User: The target is V-FLIP from bovine herpesvirus 4.

Target sequence: MVTRDVLLAIETHLNQNEKTFVMYFLLDPYIPKECKDFLPTLENLHSKRKIRYPILIELMYILQRFDLLRSIFLLDHRFVKDQITSSHWKYISPYKQLIFSIGQNIDDEDLISIKFISMNYIGKSPSKIKNYLDWVRALEKVDMVGPDNLDLFETFFKQIHRMDIVKMIKNYRTRETLQITL

Starting minibinder: MTELEREIRQMRQLLELLMEDMAEAAAAAASGDEDAEADAQDAEEREEILRMMREYLRMVAQQ

Structure prediction before any mutation:
Amino acid sequence: MVTRDVLLAIETHLNQNEKTFVMYFLLDPYIPKECKDFLPTLENLHSKRKIRYPILIELMYILQRFDLLRSIFLLDHRFVKDQITSSHWKYISPYKQLIFSIGQNIDDEDLISIKFISMNYIGKSPSKIKNYLDWVRALEKVDMVGPDNLDLFETFFKQIHRMDIVKMIKNYRTRETLQITL
Amino acid sequence: MTELEREIRQMRQLLELLMEDMAEAAAAAASGDEDAEADAQDAEEREEILRMMREYLRMVAQQ
């Protein structure tokens, strides 16, 4: 199990965006949380045995916080990469990793555009969608996006001419197909 | 030679963290507050630790 000191060190060094995505990765279903709730959320998950060292190590790797891999866990990121790839180390959903990667490539103009073209699917006012993750969650709640359902996402990003993001989605779908057949 | 030594130290460090997880999980199971999903995940982590221990021992034997 993970000690409170490790959770506190992580909380102290992550920024708001990093904390938001850590909570997105760990909560199923995701319920939006403020950053002040980060440490209580992690402590609650830890008490339920849902936080373990491999999960935290993978999270720091995904966030590219290699400094924290070294300072908190005494691990080199190249070693961690090798372990993740070779041992099928899969605590964090590949789907949620895709959502995170897309979010790292979205600017405010992109968000405005996809909110506009998607509003008929969401079933609530676009003004209630404040950020990218809120937008993703709104679509997830109506079953218009999910691990096995990304056709609509491809359509939205194609319509706003973000073919780089469409390629990210296609690469994810190819990898998921190979994992099932392997 | 120092590359193999570094890799062995890294594997040892990771194994120590994973074994700390299992010690805490065993203590939680002994308290009688069982969760079937958590227990299944614990079993999978034990299998992973065994694979990593075998790899570690293989690397030490190559020294």

All structures and outcomes here are computed predictions, not laboratory measurements. What does the first trial, L17F in the binder, do?

Model: The modelled interface deteriorates, so the starting design remains the incumbent. L17, in helix 1, rests against the target's Y53 and F73. Phenylalanine keeps both and reaches target I57, but binder Q13 loses its hydrogen bond to the F73 backbone. Despite new contacts elsewhere, the larger ring may disturb the helix's fit.

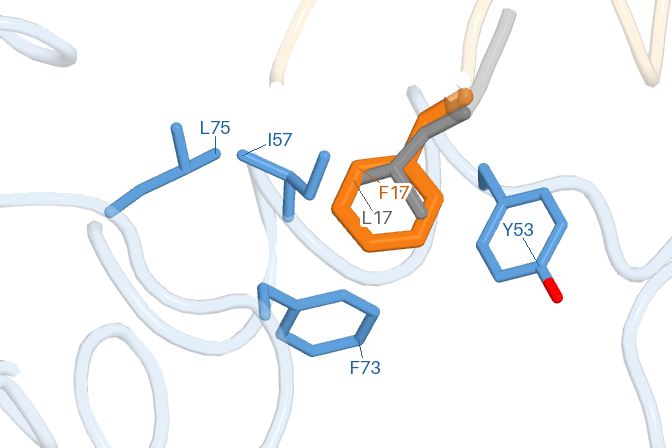
L17F near target Y53, I57, F73 and L75, with the old side chain gray, the new one orange and target residues blue. Only one of the repeated predictions is pictured each time, with dashes for its possible hydrogen bonds; the description keeps to bonds found in a majority of the models.

User: What about E7N+A29V+E55R?

Model: The predicted effect is positive, and this becomes the incumbent. In helix 2, E55 has no lasting partner, whereas R55 hydrogen-bonds to target Q83. In helix 1, position 7 only grazes target F79 either way, and V29 newly brushes target R49. Binder D33 also gains a backbone hydrogen bond to R49, and binder E45 meets target P54. Arginine's long reach is a plausible contributor, but no mutation is isolated.

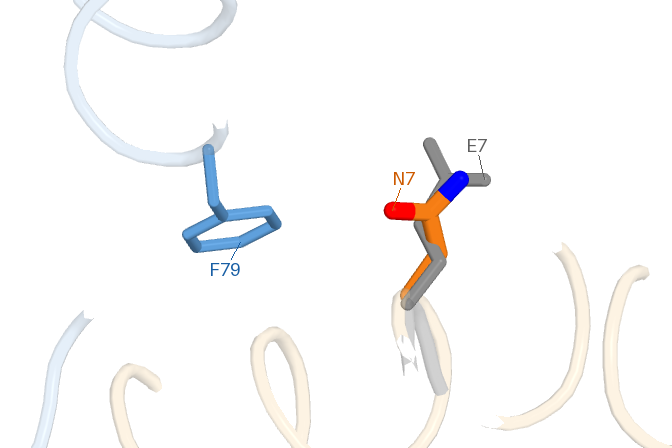
E7N beside target F79.

User: How does L17M fare on that design?

Model: Its predicted effect is negative, and leucine stays. Methionine retains the contacts with target Y53 and F73 and adds L75. Farther away, binder E24 loses target H46, and binder D33 and A38 lose target R49, although E34 gains a salt bridge to it. A flexible chain may seat the helix less precisely than branched leucine.

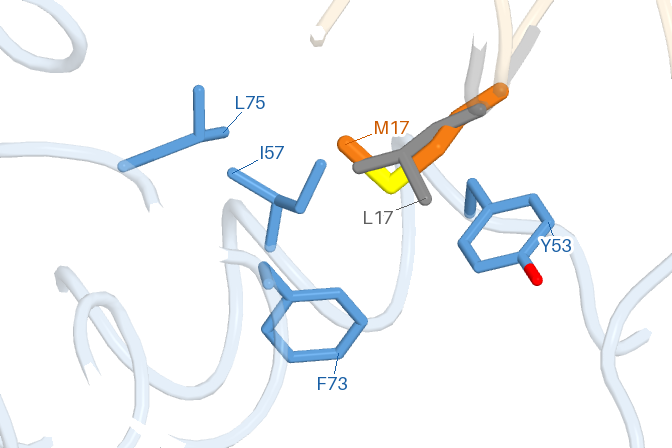
L17M among target Y53, I57, F73 and L75.

User: And L17K+A28E+A38V?

Model: The modelled interface deteriorates sharply, and the incumbent stands. The variant has no reliable placement, so its contacts are unknown. In the incumbent, L17 lies against target Y53 and F73, while A28 and A38, one on each helix, sit against target R49. Charge on the aromatic patch or crowding around R49 could each be responsible.

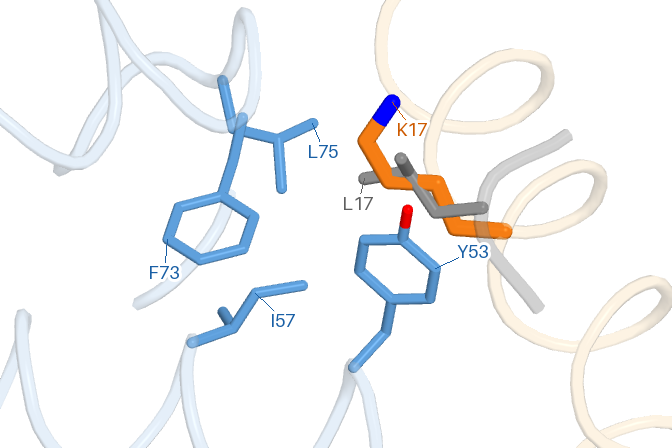
L17K with target Y53, I57, F73 and L75.

User: What happens with R51D?

Model: The predicted effect is negative, so it is dropped. R51, in helix 2, leans on target H88 and hydrogen-bonds to it. Aspartate holds no steady contact, probably because it is too short, and binder E45 also loses its packing against target P54.

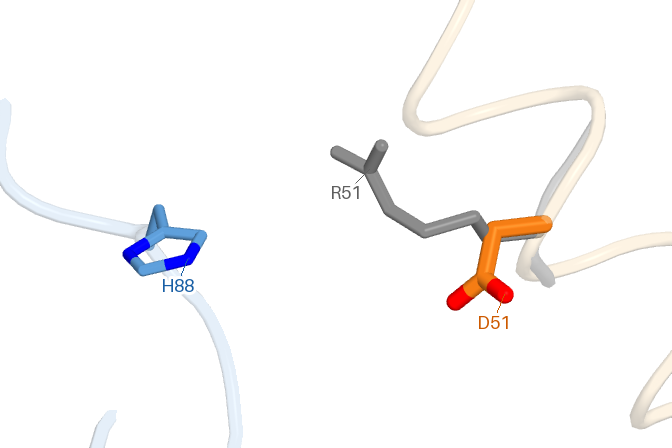
R51D near target H88.

User: What does D21V do?

Model: It has a strongly negative predicted effect, and D21 is retained. This helix 1 aspartate fits against target R52 and Y53 and hydrogen-bonds to the Y53 backbone. With valine, the binder cannot be placed confidently. Valine's side chain cannot accept a hydrogen bond, which suggests that this polar contact helps anchor the helix.

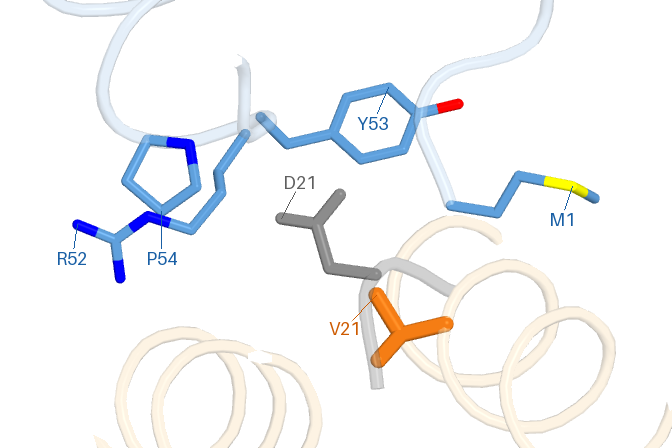
D21V beside target M1, R52, Y53 and P54.

User: How about E20R?

Model: The modelled interface improves, making this the new incumbent. E20, in helix 1, lies against target Y53. Arginine keeps that contact and also rests on target M1, while binder M52 gains packing against target W89. The longer side chain may cover this surface better, and arginine generally pairs well with aromatic rings.

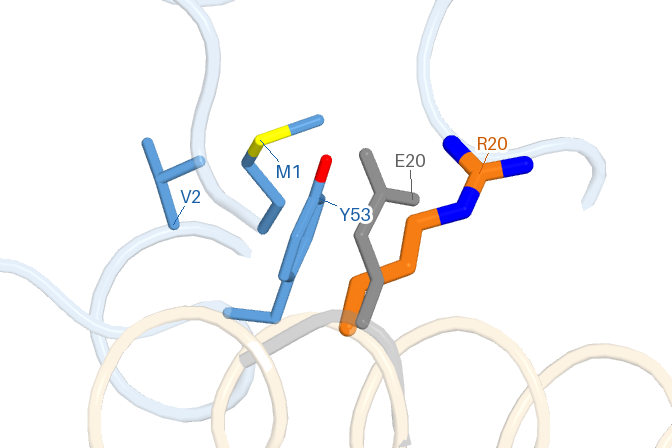
E20R near target M1, V2 and Y53.

User: What comes of D35E+A36P+Q41L?

Model: The modelled interface deteriorates, and none of these is kept. Q41, in helix 2, hydrogen-bonds to target R52, which leucine merely skims. Loop position 35 loses its faint contact with target K48 and R49, and position 36 has no regular partner either way. Binder A28, D33 and A38 also lose their interactions with R49. The missing hydrogen bond could matter, as could proline reshaping the turn.

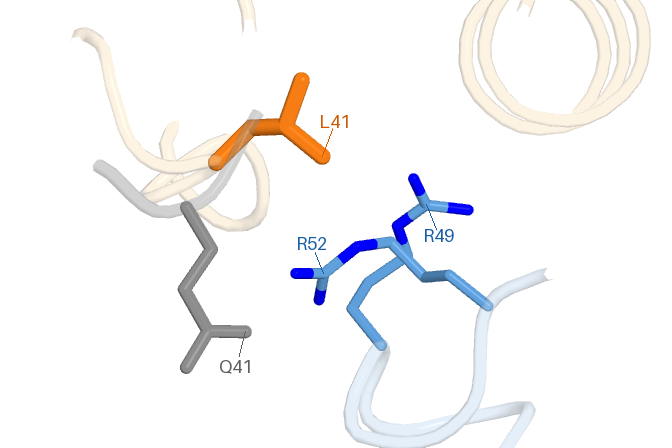
Q41L beside target R49 and R52.

User: And R20E+D39R+E48R?

Model: Here the predicted effect is negative, leaving the incumbent in place. Position 20 trades packing on target M1 for hydrogen bonds with M1 and Y53. In helix 2, position 48 goes from grazing target S87 and H88 to hydrogen-bonding with Y91. However, D39R removes a salt bridge to target R49, which binder D33 and A38 also release. Repulsion between arginines is plausible, but the trial also undoes the favorable E20R.

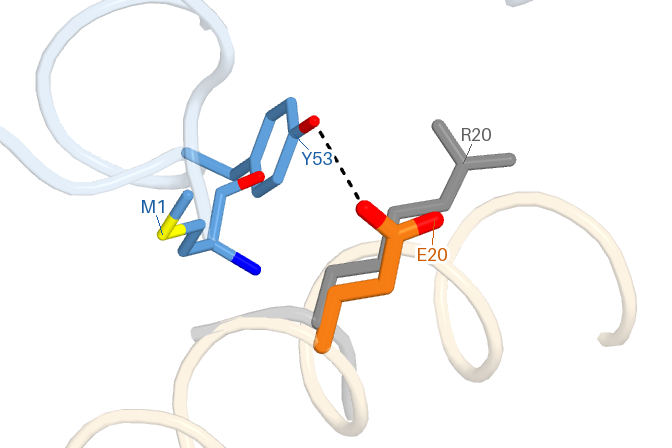
R20E near target M1 and Y53.

User: What is the effect of A38D?

Model: The modelled interface deteriorates, so alanine stays. A38, in helix 2, tucks against target R49 and makes a backbone hydrogen bond to target R52. Aspartate only brushes R49, and binder A28, D33 and D39 lose their hold on that residue. Although an acid complements arginine in charge, this spot seems to need a small side chain.

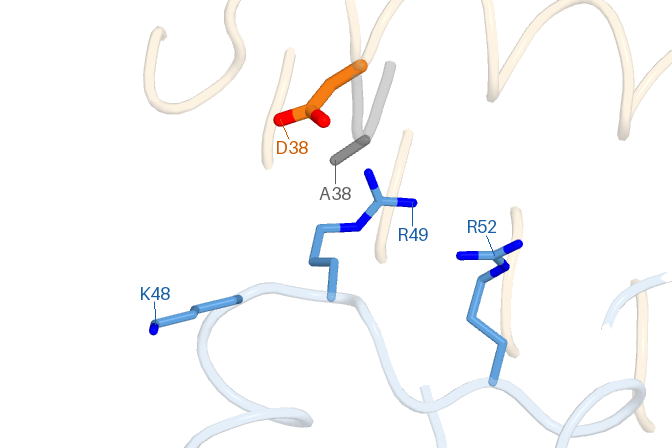
A38D with target K48, R49 and R52.

User: How does L14S+D21E+E45L turn out?

Model: The predicted effect is strongly negative, with no trustworthy pose, and the incumbent is unchanged. Binder L14 normally nestles against target L75, F79 and W89, binder D21 bonds to the target's Y53 backbone, and binder E45 forms a salt bridge with target R52. Serine removes hydrophobic bulk, glutamate lengthens the acid at 21, and leucine removes the charge at 45. Any of these could contribute.

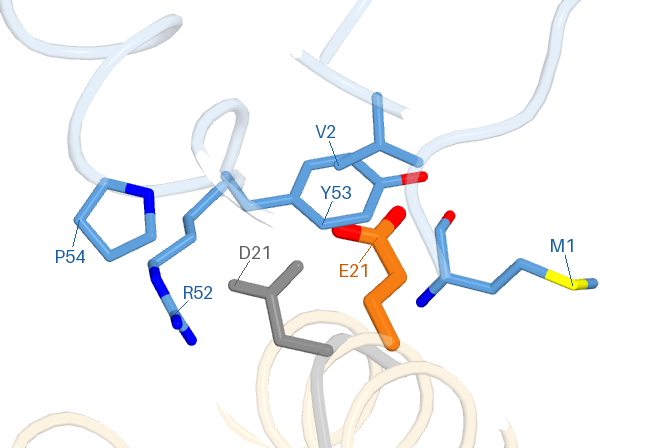
D21E, overlaid on the incumbent's pose, near target M1, V2, R52, Y53 and P54.

User: What about L17E?

Model: The modelled interface deteriorates severely, and the mutation is discarded. Leucine's packing against target Y53 and F73 gives way to a complex with no dependable arrangement. Burying a charge against these rings is probably costly, a reading that also fits the trial containing L17K.

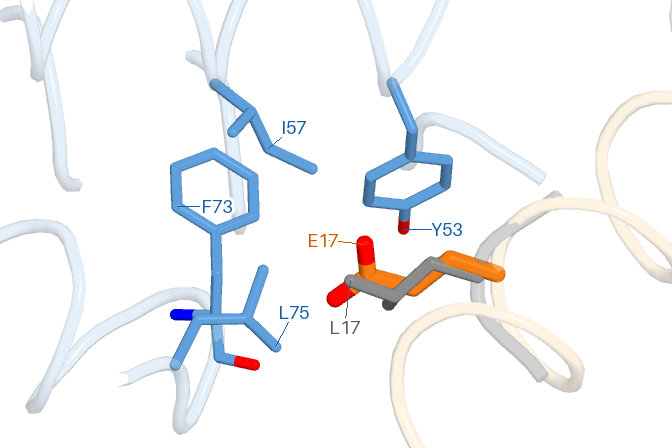
L17E, overlaid on the incumbent's pose, among target Y53, I57, F73 and L75.

User: What does E34A+R51P+R55S do?

Model: Its predicted effect is negative, and the incumbent holds. Serine loses R55's hydrogen bond to target Q83. The light contacts of loop residue E34 with target R49 and of R51 with target H88 also disappear, as do binder D33's salt bridge to R49 and binder Q41's hydrogen bond to target R52. Proline may additionally distort helix 2, though these effects cannot be separated.

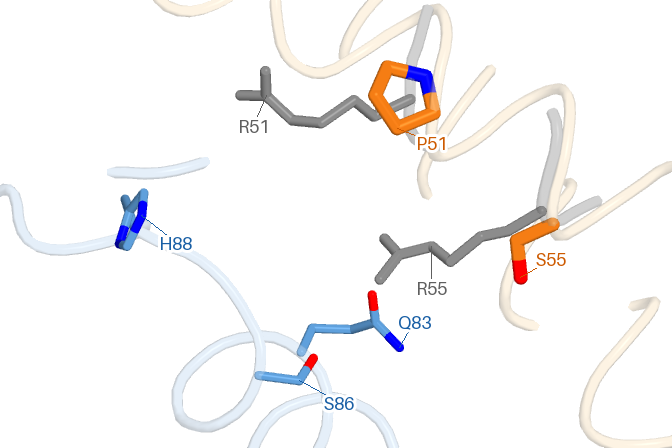
R55S and R51P near target Q83, S86 and H88.

User: And D42N?

Model: The modelled interface deteriorates, so D42 remains. From helix 2, it forms salt bridges with target R49 and R52, whereas asparagine keeps no stable contact. Binder A38 and Q41 lose their hydrogen bonds to R52, and binder D39 its salt bridge to R49. Since the side chain hardly changes in size, the charge probably organizes this network.

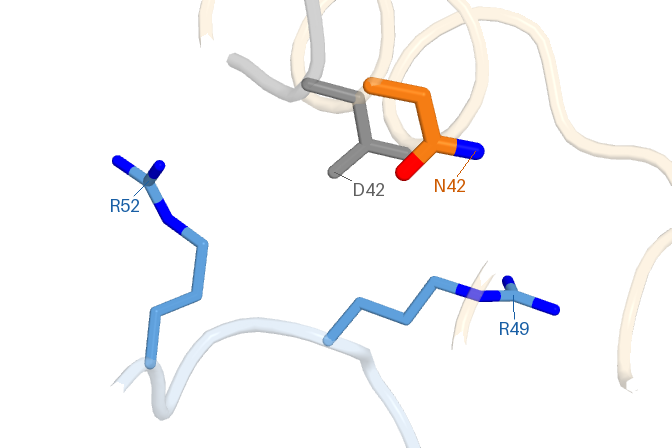
D42N beside target R49 and R52.

User: How does L14R+E24Y+E45F fare?

Model: The predicted effect is large and negative, no convincing pose emerges, and the set is rejected. Arginine puts a charge where L14 meets target L75, F79 and W89. Tyrosine replaces E24, which touches target M1 and hydrogen-bonds to H46 and the V2 backbone. Phenylalanine cannot reproduce E45's salt bridge to target R52. Each is a plausible cause, but none is tested alone.

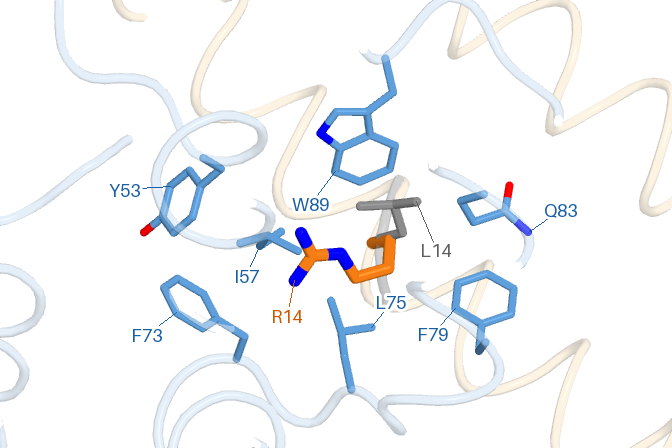
L14R, overlaid on the incumbent's pose, with target residues including L75, F79 and W89.

User: Which design is best overall, and what does this target want from a binder?

Model: The best carries E7N+E20R+A29V+E55R. Its modelled interface improves on the start and is predicted with confidence.

Final sequence: MTELERNIRQMRQLLELLMRDMAEAAAAVASGDEDAEADAQDAEEREEILRMMRRYLRMVAQQ

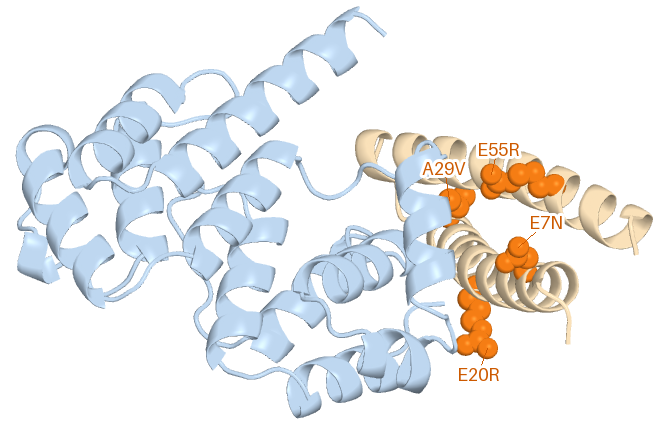
The final complex, with the target pale blue, the binder pale orange and side chains that differ from the start as orange spheres.

The predictions favor a hydrophobic face on helix 1, with L14 against target L75, F79 and W89 and L17 against target Y53 and F73. Leucine outperforms every replacement tried at 17, even those touching more residues. Farther along the binder, they favor aspartate at 21 to bond with the target's Y53 backbone, and arginine over glutamate at 20 to cover target M1 and Y53.

Around target R49 and R52, they favor an acidic binder surface. The evidence is clearest for D42, which is accompanied by D33, D39, E45 and polar Q41, with a small alanine at 38. Later in helix 2, arginine is preferred to aspartate at 51, near target H88. Binder R55 reaches target Q83, although its benefit is never isolated.

The predictions argue against charge or a bulky ring at binder position 17, valine at 21, an acid at 38 and loss of the charge at 42. Polar residues at 14, arginine at 39 and prolines in helix 2 also look unfavorable, but that evidence comes only from combined mutations.